# Substitutions in a nanobody modelled against a CRM domain protein

The target was a CRM domain-containing protein from Lactobacillaceae.

Target sequence: MIIKGKKNSFLRGKAQTIKPLIQIGHEGLSDNLLDQIELQVNKNELIKISLLQNTMVDANGLIDALTEFDDQIVPVQTIGSKVVIYKKAPKIKNRKISLELEKI

Starting nanobody, numbered sequentially along the chain: QGQLVESGGGLVQPGGSLRLSCADAGDTLGRFLSAWYRQAPGKERELVARILSLGITAYADFVKGRFTISRDNAKSTLYLQMNSLKPEDTAMYYCARGRTRNPDEYYWGQGTRVTVSA

A model of the two together, with the target as the first chain:
């Protein structure tokens, strides 16, 4: 899934005000962490992940693992140690940002 | 034509061990996740173990530490080491590769049979 142009700019704007929901430290990536990230993005649609200084995981590796793990995850932005991802919520009750994107 | 060929199945007593192999005859390694699935008679095909392209592994709950998925990229071969086998593990075992966890786009092998009986 590719989100470009005004839709991506909208998501980046929304991301400026969200706090990191998940931190990745020296333990790195695991299947349980990927499951946890998926549960959070399924609910919130837009989440920010922080790569702590003691991690061996870089942003590209995280994005590769996430998109392999869930093909509906879309990378939005990487700034420093922060990675922002988007996913349209599978449950309609959780669709807020995705409904706004449809209007753009 | 990335054909996948499983081997290593057979008849084994409870408590025994088998190592399954899956060779990619097309020798196209790419950045793929790999998995082992199994299907017992009358049941749906179910995930046994998965290894992501970066090496992150996951196992079905029924594995309970008895099986280990691994791969040898130099030989383009996926393995499943099966220890402490139980009669409930009797099934056809399939290897699979794909770009994501979505099985609709997987390449599947033809399977290798594992029978665990006294």
């Amino acid at each position: 899934m590719i989100i470009k142009g005004k839709k991506n700019s909208f998501l980046r704007g929304k991301a400026q005000t969200i706090k990191p929901l998940i931190q990745i430290g020296h333990e790195g990536l695991s299947d349980n962490l990927l499951d946890q990230i998926e549960l959070q993005v399924n609910k919130n649609e837009l989440i920010k992940i922080s790569l702590l200084q003691n991690t061996m995981v870089d942003a590209n590796g995280l994005i590769d693992a996430l998109t392999e793990f869930d093909d509906q995850i879309v990378p939005v932005q990487t700034i420093g140690s922060k990675v922002v991802i988007y996913k349209k919520a599978p449950k309609i009750k959780n669709r807020k940002i995705s409904l706004e994107l449809e209007k753009i | 034509q990335g054909q996948l060929v499983e081997s290593g199945g057979g008849l084994v007593q409870p408590g025994g061990s088998l190592r399954l192999s899956c060779a990619d005859a097309g020798d196209t390694l790419g950045r793929f996740l790999s998995a082992w699935y199994r299907q017992a008679p009358g049941k749906e095909r179910e995930l046994v173990a998965r290894i992501l392209s970066l090496g992150i592994t996951a196992y079905a709950d029924f594995v309970k530490g008895r099986f280990t998925i691994s791969r040898d990229n130099a030989k383009s071969t996926l393995y499943l080491q099966m220890n402490s086998l139980k009669p409930e593990d009797t099934a056809m075992y399939y290897c699979a590769r794909g770009r994501t966890r979505n099985p609709d786009e997987y390449y599947w092998g033809q399977g290798t049979r594992v029978t665990v009986s006294a």

All structures and binding outcomes described here were predicted by computation, and none was measured in an experiment.

## CDR2 and CDR3 along the target helix

The first mutant combined L54→Y in CDR2 with N102→R in CDR3, and it underperformed the starting design by a wide margin in silico. L54 had rested against target G61, while N102 had only grazed target D71. With both replaced, the nanobody could not be placed reliably on the target. Either larger side chain may have crowded the interface, but their effects could not be separated. The starting design remained the parent sequence.

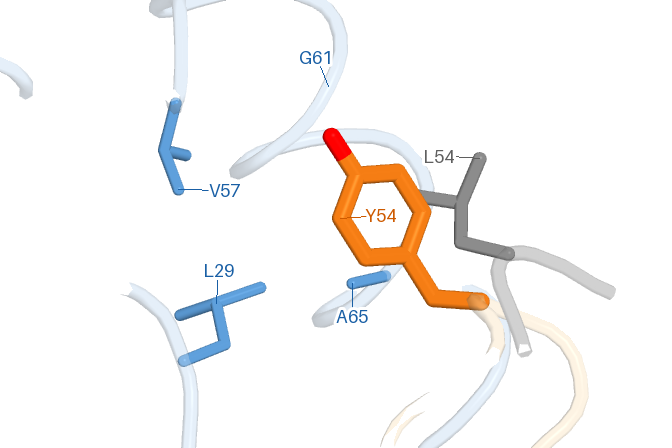
L54→Y near target L29, G61 and A65, with the old side chain in gray, the new one in orange and target residues in blue. Throughout, dashed lines are the polar contacts of just the one model drawn; the text goes by what most predictions agree on, which may be fewer bonds.

With T100→G in CDR3, predicted affinity rose. Threonine had packed against target E68 and D71, whereas glycine formed a main-chain hydrogen bond with the backbone of E68. Elsewhere, binder R99 gained contacts with target T67 and E68, and binder R50 met target F69, while binder L33 and L52 lost their contacts with E68. Removing a branched side chain probably let the loop settle more comfortably against the end of the helix. This mutant became the parent sequence.

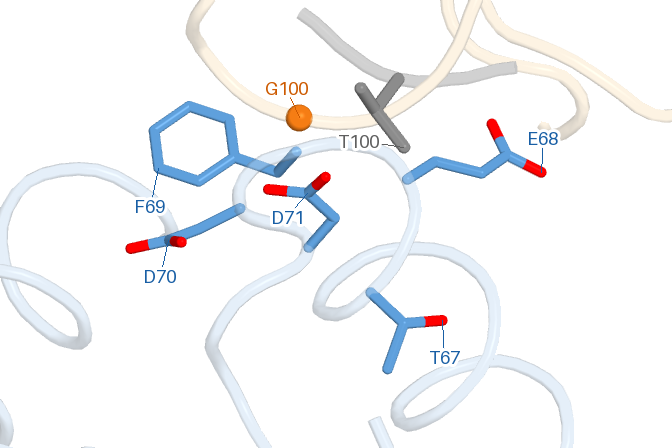
T100→G beside the target segment from T67 to D71.

The neighbouring substitution R99→Y made predicted affinity fall sharply. Arginine had hydrogen-bonded to target T67 and lain against T67 and E68. Tyrosine packed against E68 and D71 instead, without the hydrogen bond. A neutral aromatic ring was probably a poor exchange for a flexible, positive side chain beside these acidic residues, and R99 was retained.

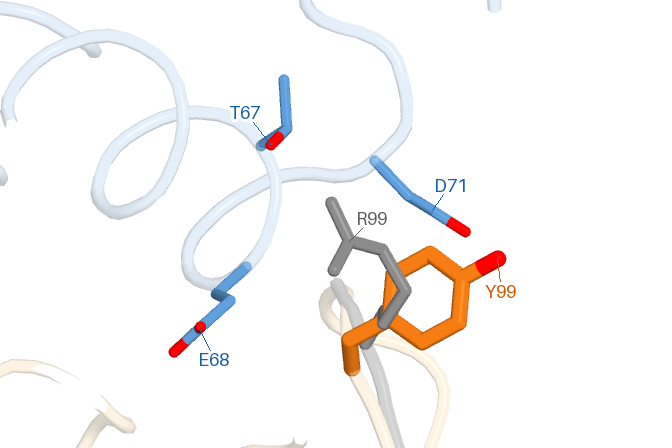
R99→Y with target T67, E68 and D71.

Further along CDR3, E105→N left predicted affinity about where it was. The glutamate had been close to target D71, another negative charge, and asparagine made no lasting contact. Removing a like charge might have been expected to help, but any repulsion apparently cost little. The substitution was not carried forward.

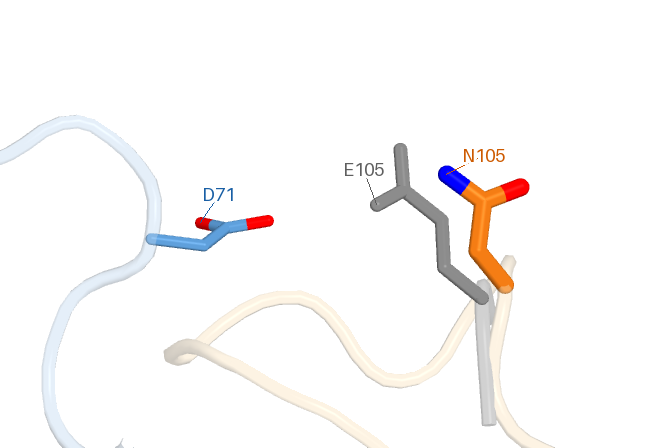
E105→N with target D71.

In CDR2, the S53→V mutant greatly underperformed the parent sequence in silico. Serine had hydrogen-bonded to target E68 through both its backbone and its side chain, and the valine mutant yielded no dependable model of the complex. Valine has no hydroxyl to offer a carboxylate, and its branched shape may also have disturbed the backbone bond.

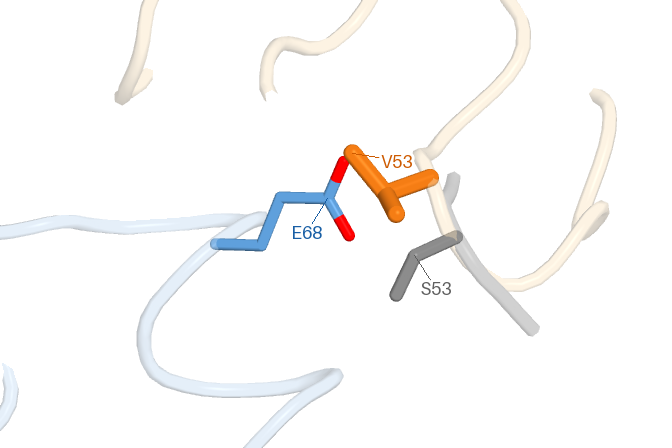
S53→V beside target E68.

## Around target E68, F69 and D71

Pairing L29→S in CDR1 with G100→S in CDR3 raised predicted affinity. Binder position 29 made no persistent target contact as either residue. At position 100, glycine's backbone bond to target E68 gave way to serine's packing against E68 and D71 and a hydrogen bond to D71. Binder R31 now packed against target D64, and binder L52 against target A65 and E68, while R50 and R99 gave up the contacts they had gained earlier.

Serine plausibly supplied a useful hydroxyl without threonine's extra methyl group, although an indirect contribution from L29→S could not be excluded. Both substitutions entered the parent sequence.

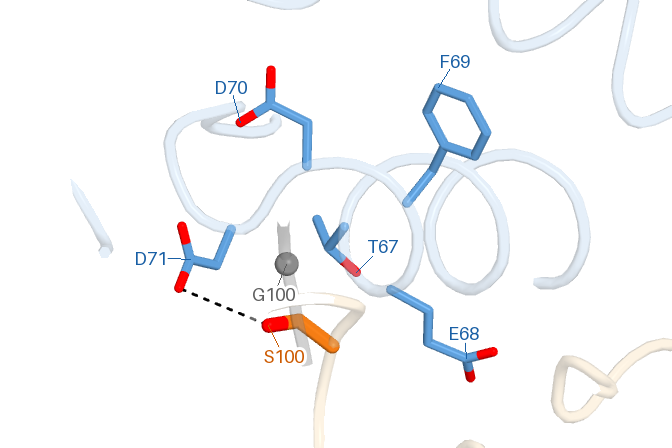
G100→S with target residues T67 through D71.

The R99→K mutant performed on a par with this new parent in silico. By now R99 only brushed target T67 and E68, and lysine did the same. A marginal contact seemed to be served equally well by either flexible, positive side chain. The parent sequence kept arginine.

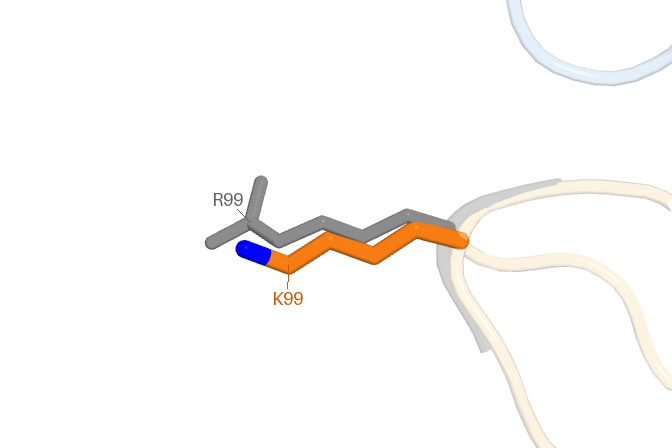
R99→K, with no target residue near enough to be drawn.

Predicted affinity dropped steeply with R101→V in CDR3. Arginine had formed a salt bridge with target E38, packed against F69 and hydrogen-bonded to the F69 backbone, while its own main chain bonded to that of target E68. The mutant had no well-defined binding position. Valine lacks both the reach and the charge to link these residues, which probably explained the loss.

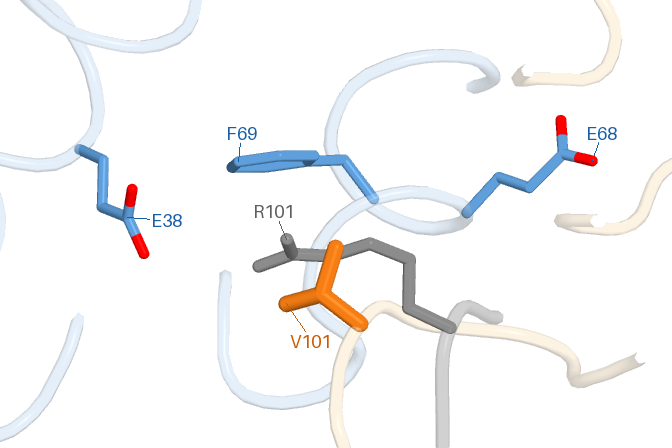
R101→V with target E38, E68 and F69.

One position earlier, S100→K underperformed severely in silico. Serine had fitted against target E68 and D71, hydrogen-bonding to the latter, but no credible complex emerged with lysine. A positive charge might seem well matched to two acidic neighbours. The result suggested that size mattered more here, consistent with the earlier preference for glycine over threonine.

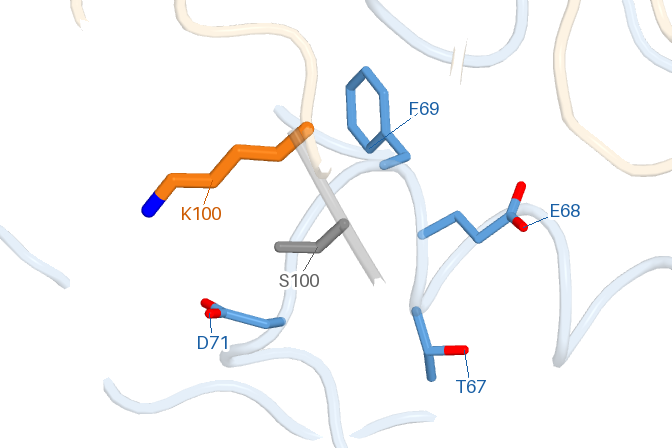
S100→K among target T67, E68, F69 and D71.

When N102→H was tried alone in CDR3, predicted affinity fell far below that of the parent sequence. In this parent, asparagine hydrogen-bonded to target D71, and its replacement left the nanobody's placement uncertain. Histidine can also donate a hydrogen bond, but its bulkier ring may not have matched the geometry of the amide. The earlier mutant carrying arginine here was consistent with a limit on size, though it had also altered L54.

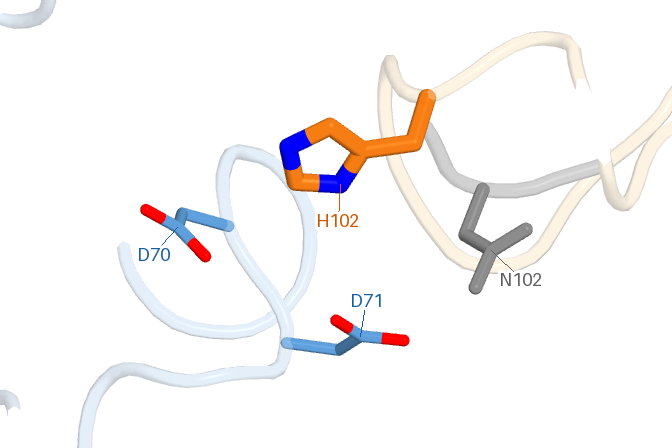
N102→H near target D70 and D71.

## CDR1, CDR2 and CDR3 across the acidic face

The CDR1 substitution R31→L caused a large fall in predicted affinity. Binder R31 had made salt bridges with target D64 and E68 and a hydrogen bond to T67. Leucine's hydrocarbon side chain can form neither kind of interaction, and the mutant could not be modelled in a trustworthy orientation. This acidic patch appeared to favor a positively charged partner.

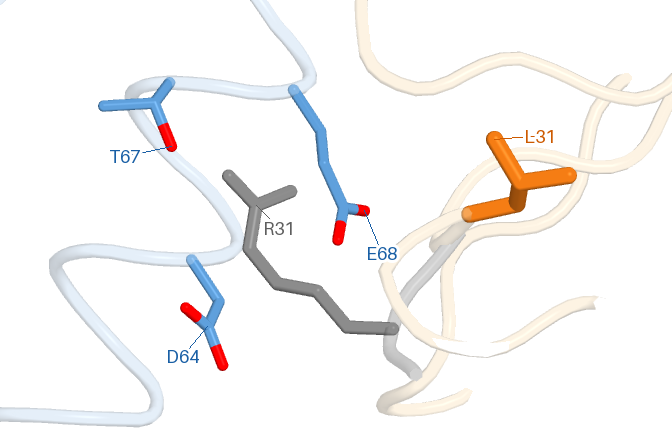
R31→L laid onto the parent's pose, with target D64, T67 and E68.

A mutant carrying S53→L and S100→Y heavily underperformed the parent sequence in silico. The two serines had hydrogen-bonded to target E68 and D71, respectively, and no convincing arrangement was found with the larger residues. Neither substitution was tested alone, but the result agreed with S53→V and S100→K in suggesting that both sites suited small side chains.

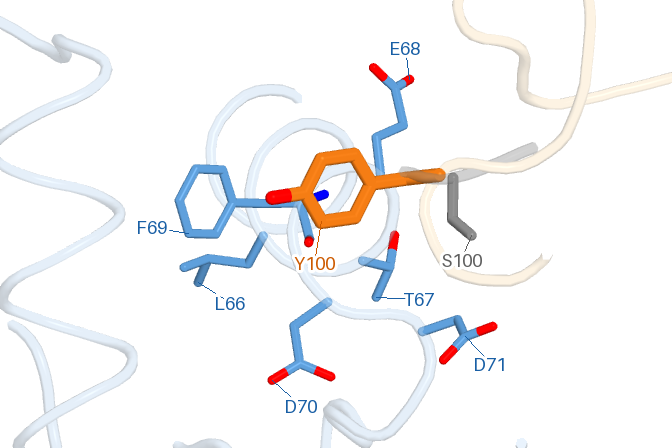
S100→Y superimposed on the parent's pose, beside target residues L66 through D71.

R50→L in CDR2 lowered predicted affinity, though less drastically. Arginine had formed a salt bridge with target D31, whereas leucine found no stable partner, and binder L52 also lost its packing against target A65. The charge pair therefore seemed to support the interface without being essential to its overall arrangement. R50 stayed in the parent sequence.

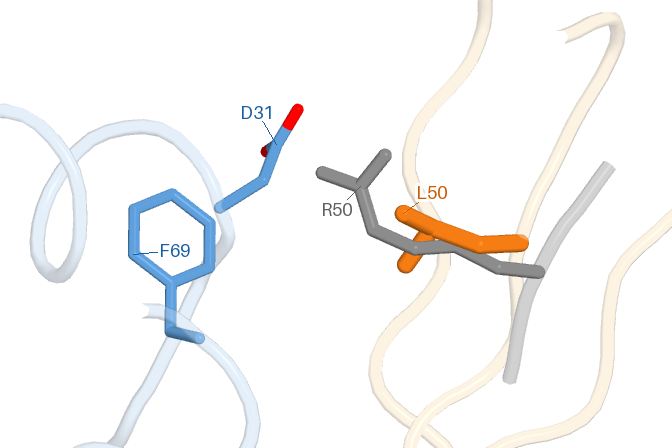
R50→L with target D31 and F69.

Combining F32→Y in CDR1 with R99→H in CDR3 sent predicted affinity sharply down. F32 had made only glancing contact with target E68, as had R99 with T67 and E68, yet the mutant lacked a reliable bound structure. Such light contacts did not explain so large an effect, and it could not be assigned to either substitution.

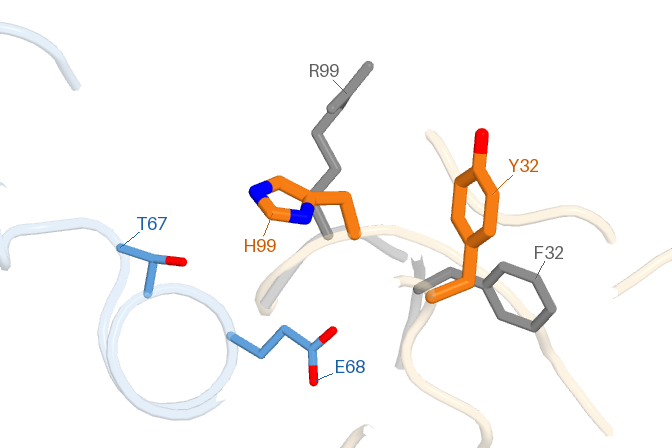
F32→Y and R99→H near target T67 and E68.

L52→I in CDR2, together with S100→T in CDR3, also underperformed by a large margin in silico. L52 had lain against target A65 and E68, and S100 had hydrogen-bonded to target D71. The mutant's contacts could not be established. Both substitutions introduced a branch next to the backbone, which can be hard to accommodate in a close fit. Threonine had already fared worse than glycine at position 100, but the share due to isoleucine remained unknown.

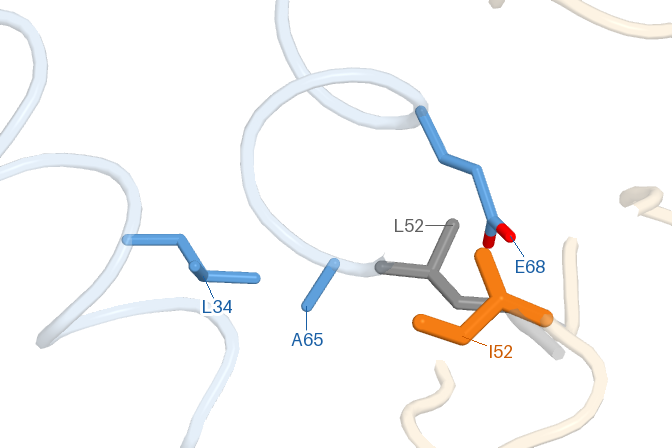
L52→I overlaid on the parent's pose, with target L34, A65 and E68.

With L52→N and R101→H, predicted affinity again fell steeply, and no clear binding mode remained. Asparagine put a polar amide where leucine had packed against target A65 and E68. Histidine, shorter than arginine and mostly uncharged, was unlikely to preserve the salt bridge to target E38. The earlier R101→V result suggested that losing arginine could have been enough, although both changes may have contributed.

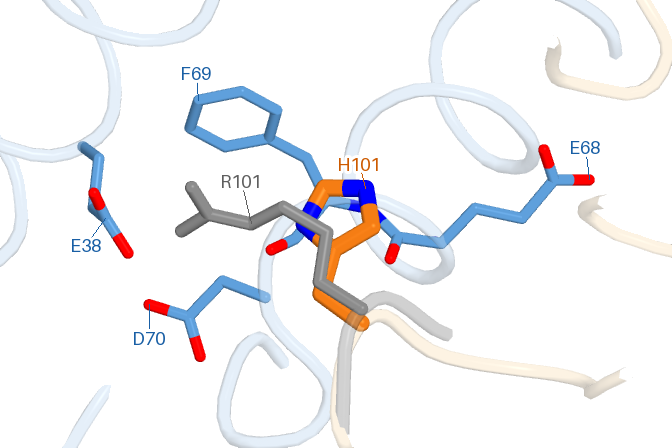
R101→H placed on the parent's pose, with target E38, E68, F69 and D70.

The adjacent CDR2 substitutions S53→V and L54→D gave a mutant that greatly underperformed in silico. In the parent sequence, these positions supplied hydrogen bonds to target E68 and packing against target G61, but the mutant could not be positioned with any certainty. S53→V had been very damaging alone in an earlier parent. Aspartate near target D64 might have added repulsion, but this pair could not show it.

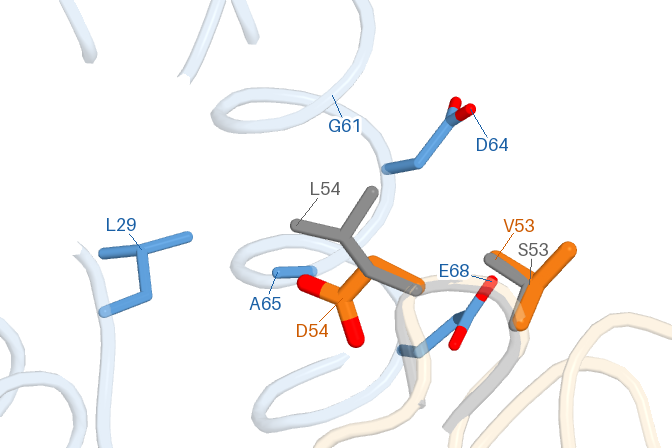
S53→V and L54→D laid onto the parent's pose, near target G61, D64, A65 and E68.

The mutant with R31→K in CDR1 and E105→S in CDR3 outperformed the parent sequence in silico. Lysine kept the salt bridge to target D64 but not arginine's contacts with T67 and E68. Binder position 105 had no regular contact before or after, so the contacts alone did not explain the gain. Lysine may have paired more comfortably with D64, or removing a negative charge may have suited the acidic surface, although E105→N had made little difference earlier. Both substitutions were kept.

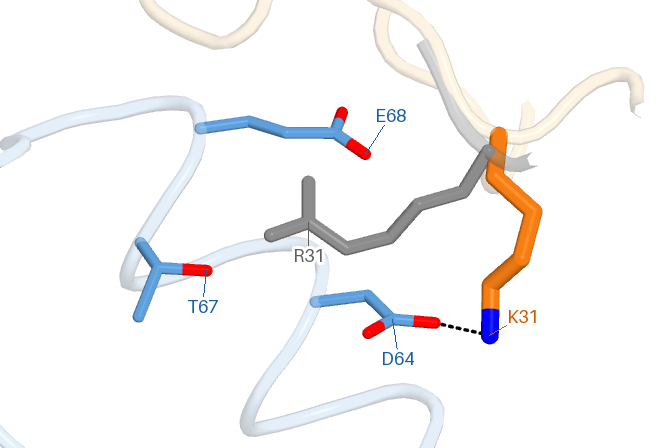
R31→K with target D64, T67 and E68.

## The interface as a whole

The best design carried L29→S, R31→K, T100→S (by way of glycine) and E105→S, and its predicted affinity was far above that of the starting nanobody. Its interface was modelled with confidence.

Final sequence: QGQLVESGGGLVQPGGSLRLSCADAGDTSGKFLSAWYRQAPGKERELVARILSLGITAYADFVKGRFTISRDNAKSTLYLQMNSLKPEDTAMYYCARGRSRNPDSYYWGQGTRVTVSA

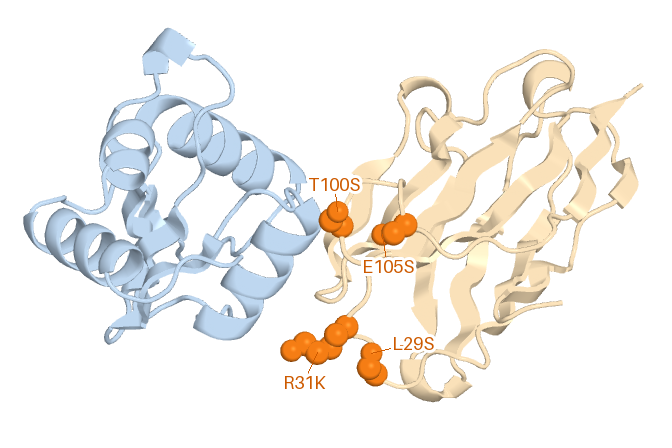
The final complex, with the target in pale blue, the nanobody in pale orange and side chains that differ from the start as orange spheres.

The predictions favored a binder that met this acidic surface with well-placed positive charges. Binder R101 paired with target E38 and engaged E68 and F69, binder K31 paired with target D64, and binder R50 with target D31. Compact polar side chains supplied hydrogen bonds, from S53 to target E68 and from S100 and N102 to target D71. Nonpolar CDR2 residues completed the fit, with L52 against target A65 and E68 and L54 against G61, although neither leucine was varied alone. Binder I56 and A58, which packed around target D31, were never varied.

The predictions disfavored hydrophobic replacements at binder positions 31, 50, 53 and 101, long or branched side chains at 100, histidine at 102 and tyrosine at 99. Extra positive charge was not sufficient in itself, as lysine at 100 illustrated. The favored pattern was long, basic side chains where they could reach a carboxylate, and small hydrogen-bonding ones where the loops lay close to the target.